# A minibinder against a Chloroflexota DUF951 protein

The target is a DUF951 domain-containing protein from Chloroflexota, and the sequence used here may be one domain of it.

Target sequence: MDIKIGDTVRLKKKHPCGSYDWQIVRIGADIGIKCLQCQHRVLLPRSVFEHRVKAVISKEEPMPRKTSSELIKELEARLADLLAHWPAHSVSLHLWQQREELEEELEKLKKETGKS

Starting minibinder, 94 residues: SYAEEIIRRMEDYLRRNRDKIVENMMDDDEEDMERTSKMWMEFIFEKLAERMGLSGREALELKKRNKRYLEREMRRLFEKYIFPEVRERKRRRQ

Predicted complex (target, then binder):
């Protein structure tokens, strides 16, 4: 199956929130997907993911390999976007998890590249 | 404690919503049932914490502080109310 990060897929099986639609956020031996309705993230073995896919809804344009600096910039942009759309109140657990994960990944990458 | 209250409310949630949770697992093998149950546990935990008036940050901290307890008790509840019914309904399909 030809998939990449950013692609949107419809699965045969819905998330508990009721949505069937997911965006691919990680590819490796396991596939990371994010529910488009509630932003909940799930990690599935590649074989399970491929069995559950009903349709590919949209595909992300191919992108060049990213340097560490480009990845840091991308993650910083994602964090800035998350904070720009941060709810005034009633911030969900999953939004806090997303924020914490982004902040931790950025710290890890900056430490690895010597950036602070 | 809030963690104990979450577990009490989760038990009630599973009893009231058993059919839709079970139906969502009917096409799962045992390994997939485990993955799907964790998806439900995450969803239900967030819903219940919100209903109890916890902020998202407070809910995340509660989850981190009580990780082992919550994982154990949520698994126990699924083994009690959900997995046996999934297996029973699968058996009747034969």
């Amino acid at each position: 199956m030809d998939i990449k990060i950013g692609d949107t897929v419809r699965l045969k099986k819905k998330h508990p929130c009721g949505s069937y639609d997911w965006q691919i956020v990680r590819i490796g031996a396991d596939i990371g997907i994010k529910c488009l309705q509630c932003q909940h993230r799930v990690l599935l073995p590649r074989s399970v993911f491929e069995h559950r896919v009903k349709a590919v809804i949209s595909k992300e344009e191919p992108m060049p390999r990213k340097t560490s600096s480009e990845l840091i910039k991308e993650l910083e942009a994602r964090l800035a976007d998350l904070l720009a759309h941060w709810p005034a109140h009633s911030v969900s657990l999953h939004l806090w998890q997303q924020r914490e994960e982004l902040e931790e990944e950025l710290e890890k990458l900056k430490k690895e590249t010597g950036k602070s | 404690s809030y963690a104990e209250e979450i577990i009490r409310r989760m038990e009630d949630y599973l009893r009231r919503n058993r059919d839709k949770i079970v139906e969502n697992m009917m096409d799962d093998d045992e390994e997939d049932m485990e993955r799907t149950s964790k998806m439900w546990m995450e969803f239900i935990f967030e819903k219940l914490a919100e209903r109890m008036g916890l902020s998202g940050r407070e809910a995340l901290e509660l989850k981190k502080r009580n990780k082992r307890y919550l994982e154990r008790e949520m698994r126990r509840l699924f083994e009690k109310y959900i997995f046996p019914e999934v297996r029973e309904r699968k058996r009747r399909r034969q």

The site on the target includes a loop running from K13 to C17, a strand surface bearing H40, V42, L44 and P45, and a helix carrying V48 and R52. A further patch runs from V91 into the helix of L93, H94, W96, Q97 and E100.

What follows is a ranked series of designs, each made from and compared with the current lead, initially the starting binder. All structures and binding outcomes are computed predictions rather than measurements.

## The basic patch and neighboring surfaces

The first design is D28->Q/D32->I/M39->R. Binder D28 and D32 form salt bridges with target K13 and R52 respectively, while M39 lies against target H15, P16 and V42. Of the two designs, the current lead is predicted to be the better binder by far. The variant has no reliable placement on the target. Removing acids and putting a charge into a packed site could both hurt, but their effects cannot be separated here.

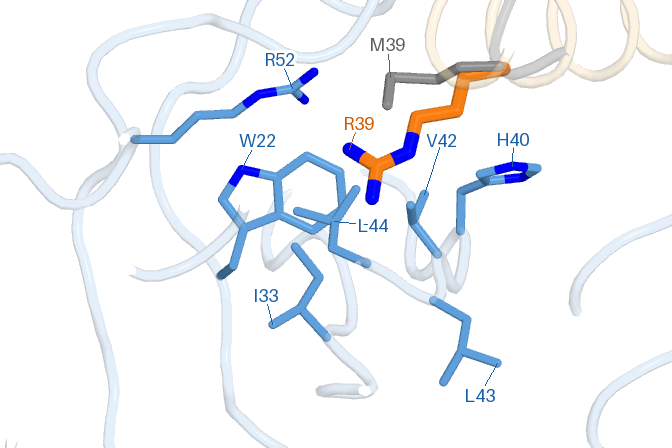
M39->R, laid onto the earlier design's pose near target H40, V42 and L44, with the old side chain gray, the new one orange and target residues blue. Dashes in these pictures mark polar contacts in a single prediction; the discussion ignores those that don't recur across predictions.

Next comes M39->S/E46->H/K64->R. Besides the same methionine, this replaces binder E46, which touches target L93 and hydrogen-bonds to H94, and binder K64, which pairs with target E100. Against the current lead, it likely loses heavily on predicted binding. No trustworthy complex emerges. Serine may be too small and polar for position 39, though the other replacements could contribute.

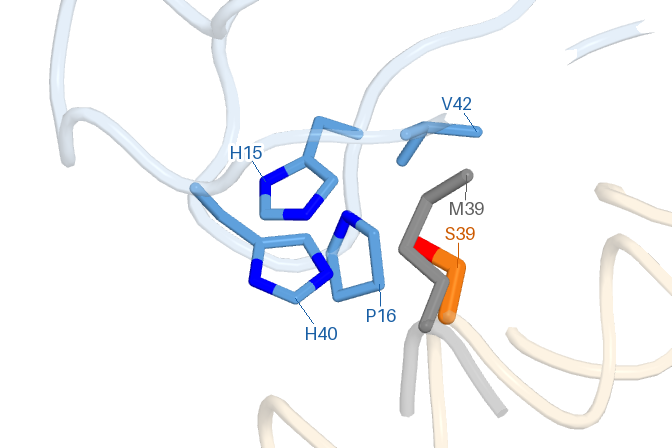
M39->S beside target H15, P16, H40 and V42.

D32->I alone replaces the helix 2 aspartate that pairs with target R52. Swap it in and the binder is predicted to end up much weaker. Its position on the target becomes uncertain, but the simplest inference is that a hydrocarbon side chain cannot stand in for a carboxylate facing arginine.

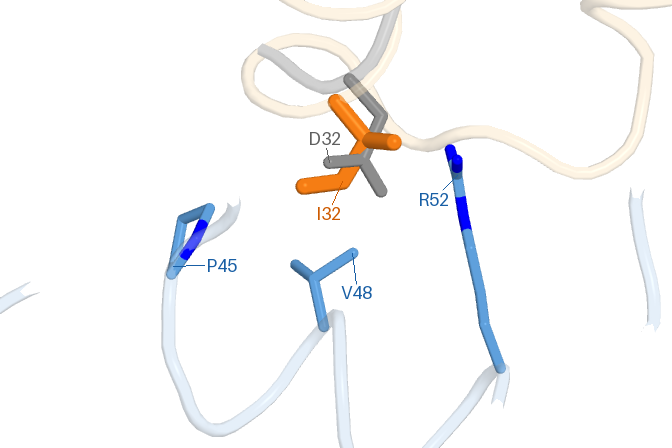
D32->I near target P45, V48 and R52.

D28->R changes the binder loop residue that forms a salt bridge with target K13. In the modelled complex, this variant binds far less favorably than the current lead. There is no dependable pose to inspect, but reversing the charge presumably turns attraction to K13 into repulsion.

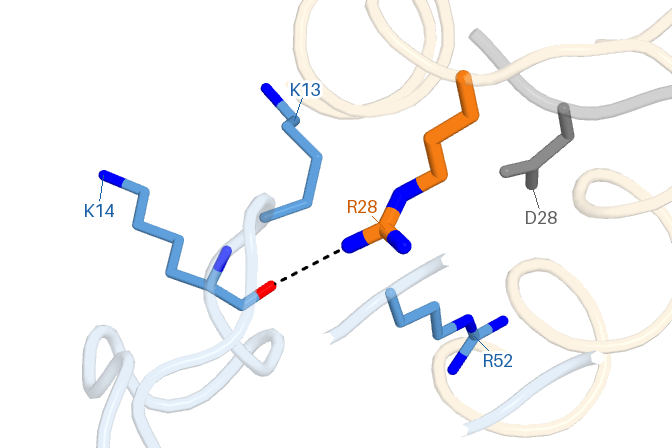
D28->R near target K13, K14 and R52.

N24->Q/F43->V/K63->L spreads across the binder's helices. N24 makes a backbone hydrogen bond with target K13, F43 covers target P16 and C17, and K63 only grazes target Q97. When these replacements are modelled, the complex is destabilized, and its geometry is left unclear. Valine may cover the target loop less well than a ring does, but no replacement is isolated.

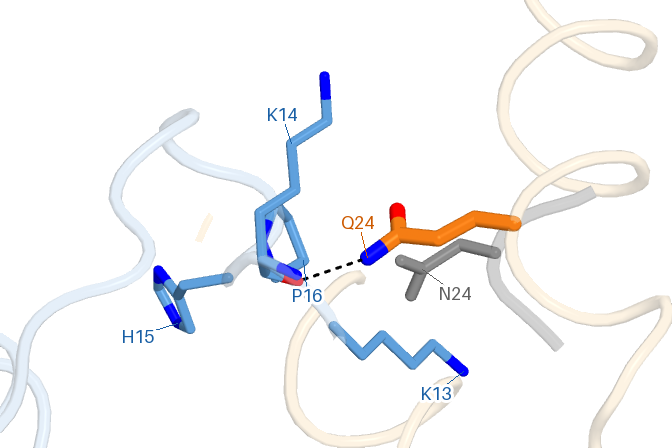
N24->Q alongside target K13, K14, H15 and P16.

R35->M replaces a helix 2 arginine that rests against target P45. For this binder, the replacement is predicted to hinder binding. The variant cannot be placed with confidence, so contacts offer no explanation. Since methionine keeps a long, flexible chain, arginine's charged tip may matter.

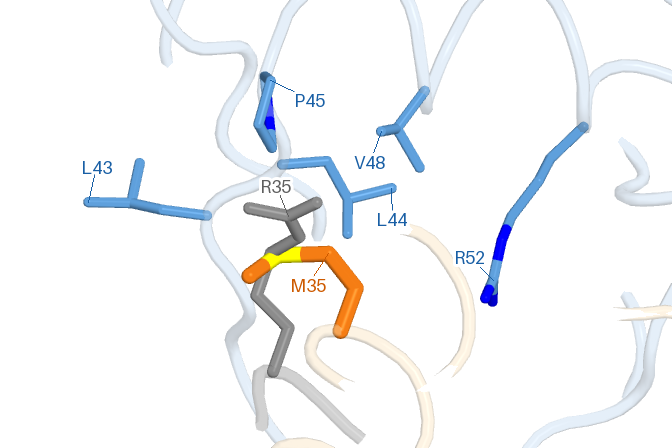
R35->M near target L44, P45, V48 and R52.

## The W96 helix and the K13 loop

L60->K alters a helix 3 leucine that sits against target L93 and W96. Between the current lead and this variant, neither is predicted to be clearly the better binder, so the starting design remains the lead. The new lysine forms a salt bridge with target E100, while binder K64 loses its own. The glutamate seems simply to exchange partners.

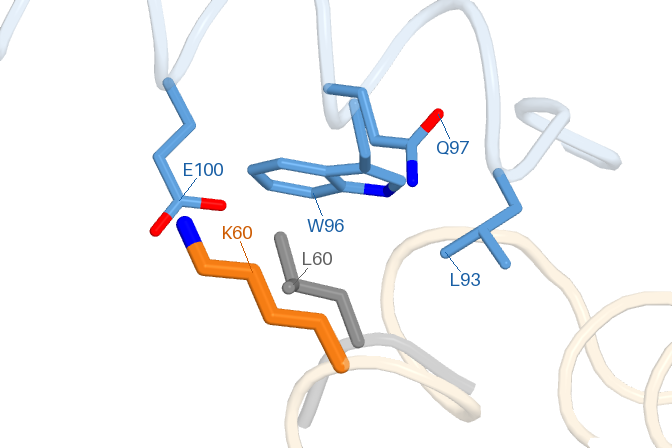
L60->K facing target L93, W96, Q97 and E100.

N24->H changes the helix 1 asparagine that makes a backbone hydrogen bond with target K13. Against the current lead, it likely wins on predicted binding by a wide margin, and it becomes the new lead. H24 keeps that bond, nestles against target K13, K14 and P16, and adds a hydrogen bond to the K14 backbone. Contact with target H15 passes from binder M39 to F43. The imidazole probably suits this loop because it combines a flat packing surface with hydrogen-bonding nitrogens.

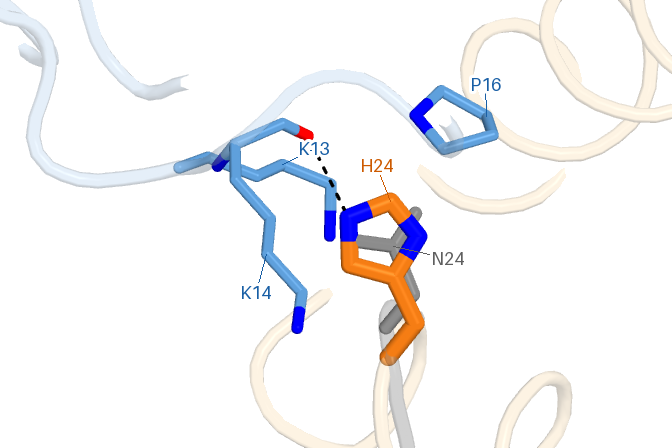
N24->H beside target K13, K14 and P16.

H24->N/M39->Y/R57->E reverts that loop-binding histidine and also replaces M39, now against target P16 and V42, and R57, which leans on target W96. With these swapped in, the binder is expected to end up far weaker, and it finds no convincing pose. Giving up the histidine could itself account for a large loss, so we learn little about the tyrosine or glutamate.

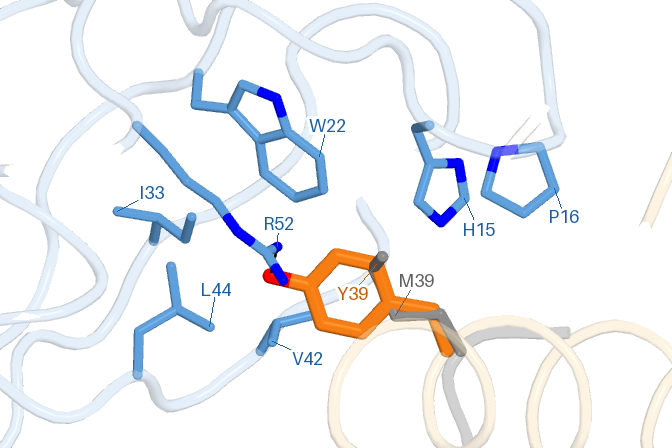
M39->Y among target H15, P16, W22, V42 and L44.

In R35->P/L60->F/E61->K, the outgoing arginine touches target P45, the leucine meets target L93, W96, Q97 and E100, and the glutamate sits near the like-charged E100. In the computed complex, this variant binds less favorably than the current lead. P35 and F60 keep their predecessors' partners, while K61 makes no lasting contact.

Elsewhere the interface shifts. Binder D27 and D28 gain salt bridges to target K13 and R52 respectively, and binder E31 hydrogen-bonds to target S47. Meanwhile binder D32 loses target R52, H24 leaves target P16, and T36 stops packing against target K13. Proline may distort helix 2, although it is not tested alone.

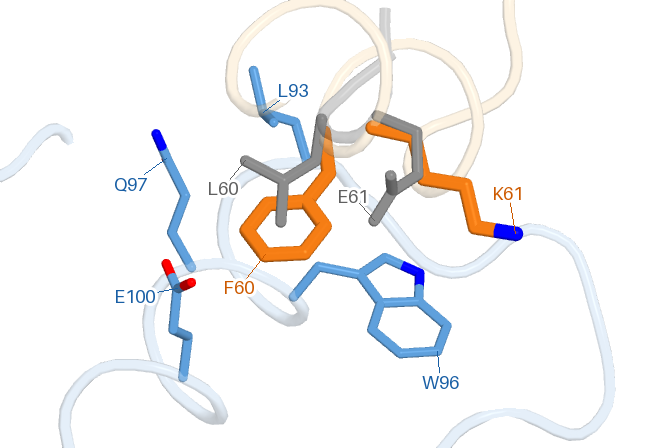
L60->F/E61->K opposite target L93, W96, Q97 and E100.

H24->E replaces the ring lying along target K13, K14 and P16. When it is modelled, the complex is strongly destabilized. E24 keeps the backbone bond with K13 and gains a salt bridge to K14, but lacks the ring's packing and its bond to the K14 backbone. Binder T36 gains a hydrogen bond to target K13, M39 regains target H15, and L60 loses target L93. Fit to the loop appears to matter more here than complementary charge.

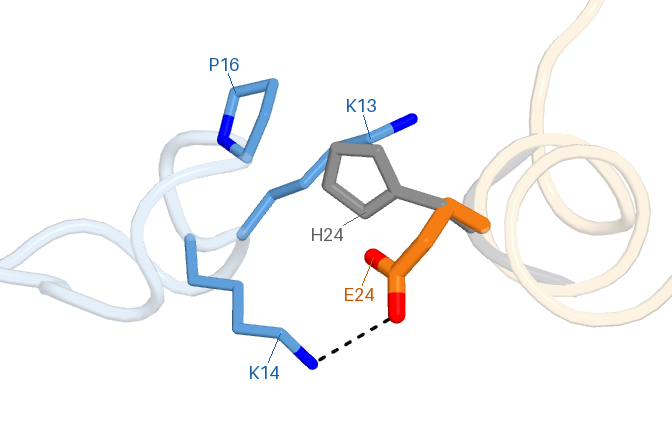
H24->E beside target K13, K14 and P16.

D28->Y returns to the loop aspartate paired with target K13. For this binder, the replacement is predicted to hinder binding severely, leaving no well-defined complex. Since neutral tyrosine fares badly just as arginine does, the common cause is probably the missing carboxylate, and repulsion need not be the explanation.

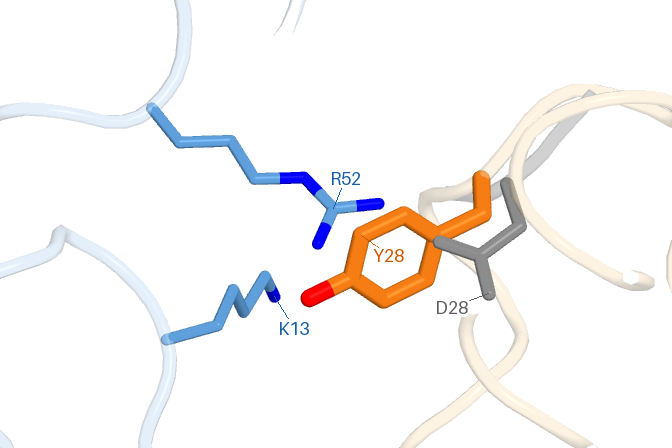
D28->Y near target K13 and R52.

## The faces of binder helices 2 and 3

M39->I puts a branched side chain where methionine meets target P16 and V42. Of the current lead and this variant, neither is the clear favorite in predicted binding, and the lead keeps its methionine. I39 holds the same partners, while binder H24 loses target P16 and L60 loses target Q97. Either nonpolar chain seems adequate in this setting.

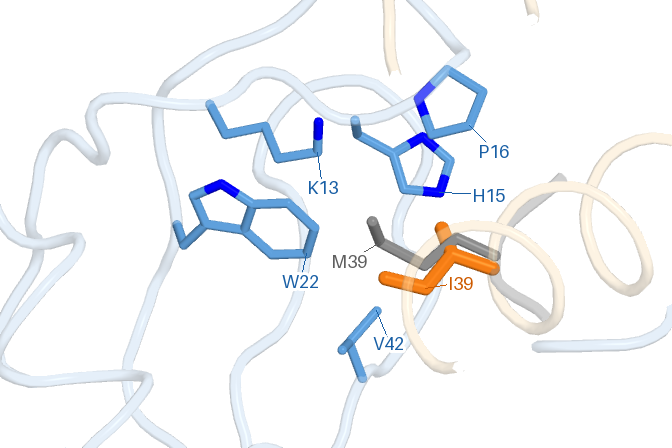
M39->I near target H15, P16, W22 and V42.

T36->D/F43->Y/E46->S runs along helix 2. T36 touches target K13, F43 lies over target H15, P16 and C17, and E46 contacts target L93 and hydrogen-bonds to H94. Against the current lead, this design likely wins on predicted binding, and all three replacements carry forward.

D36 forms salt bridges with target K13 and R52, Y43 keeps the ring's contacts, and S46 scarcely reaches L93 and H94. Binder R35 gains target V48 and M39 gains target H15, while H24 loses packing against target K14 and P16, and L60 against target E100. The new salt bridges are an attractive explanation, but the gain belongs to the whole set.

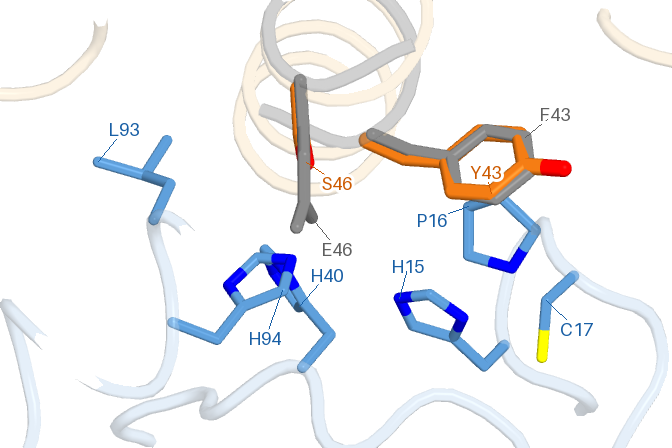
F43->Y/E46->S with target H15, P16, C17, H40, L93 and H94.

M39->I is now made in this new lead, where methionine touches target H15, P16 and V42. Swap it in and the binder is predicted to end up stronger, so the isoleucine is kept. It retains P16 and V42 but not H15, and binder E61 moves near the like-charged target E100. These contacts do not explain the gain. Given the earlier tie, isoleucine's value apparently depends on the surrounding helix 2 replacements.

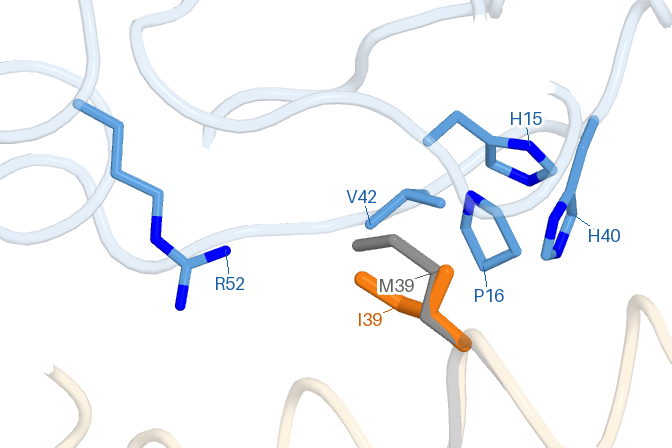
M39->I among target H15, P16, H40, V42 and R52.

L60->E replaces the leucine lying against target L93, W96, Q97 and E100. In the modelled complex, the variant binds about as favorably as the current lead, which stays. E60 only brushes L93. Binder K64 loses its salt bridge to target E100, E61 no longer sits near that acid, and E42 loses target H40. Relieved repulsion may offset the losses, but the tie with lysine too suggests a tolerant position.

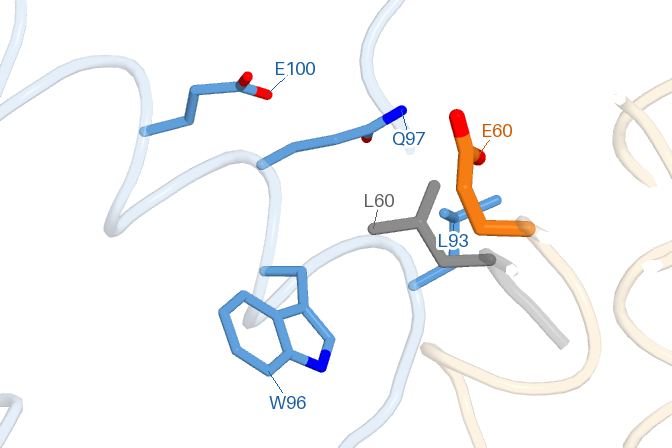
L60->E facing target L93, W96, Q97 and E100.

Y43->E exchanges the ring covering target H15, P16 and C17 for an acid. When this is modelled, the complex is greatly destabilized. E43 still touches H15 and P16 and hydrogen-bonds to target H40, but no longer reaches C17. A polar bond is probably poor compensation for a broad aromatic surface.

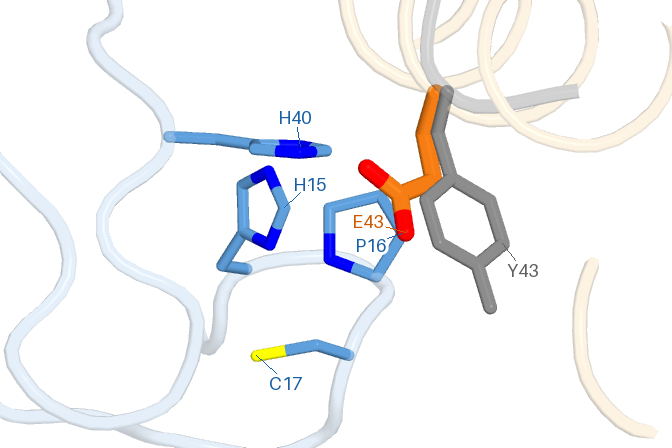
Y43->E beside target H15, P16, C17 and H40.

## The interface as a whole

The best design of the series carries N24->H/T36->D/M39->I/F43->Y/E46->S. It is predicted to bind far better than the start, with a confidently modelled interface.

Final sequence: SYAEEIIRRMEDYLRRNRDKIVEHMMDDDEEDMERDSKIWMEYIFSKLAERMGLSGREALELKKRNKRYLEREMRRLFEKYIFPEVRERKRRRQ

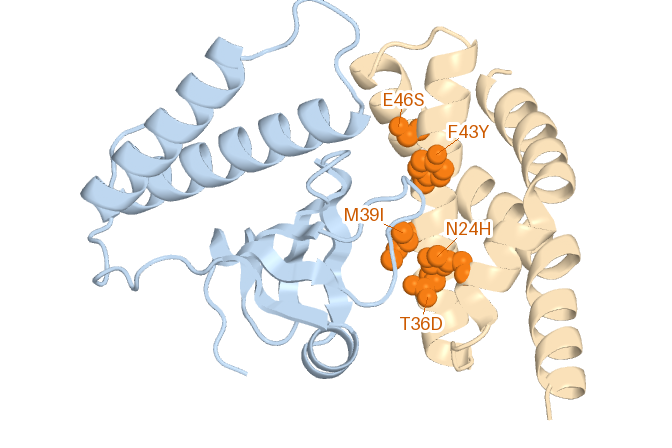
The whole final complex, with the target pale blue, the binder pale orange and side chains that differ from the start as orange spheres.

The predictions favor a binder that offers acids to target K13 and R52. Aspartates at binder positions 28 and 32 have the clearest support, and D36 joins them as part of a favorable set. Avoid removing these charges, but do not extend the rule to position 24, where histidine does much better against the target loop than glutamate or asparagine.

Around target P16, the predictions favor close packing: isoleucine or methionine at binder position 39 and an aromatic ring at 43, alongside the untested W40. Avoid glutamate at 43. Arginine is preferred to methionine at 35. Proline at 35, valine at 43, and arginine, serine or tyrosine at 39 deserve caution, though each appears only in combination.

Binder helix 3 meets target V91, W96 and E100 through G56, R57, L60 and K64. Position 60 accepts leucine, lysine or glutamate with little predicted difference, so the stricter requirements seem to lie at the target's K13 loop and R52.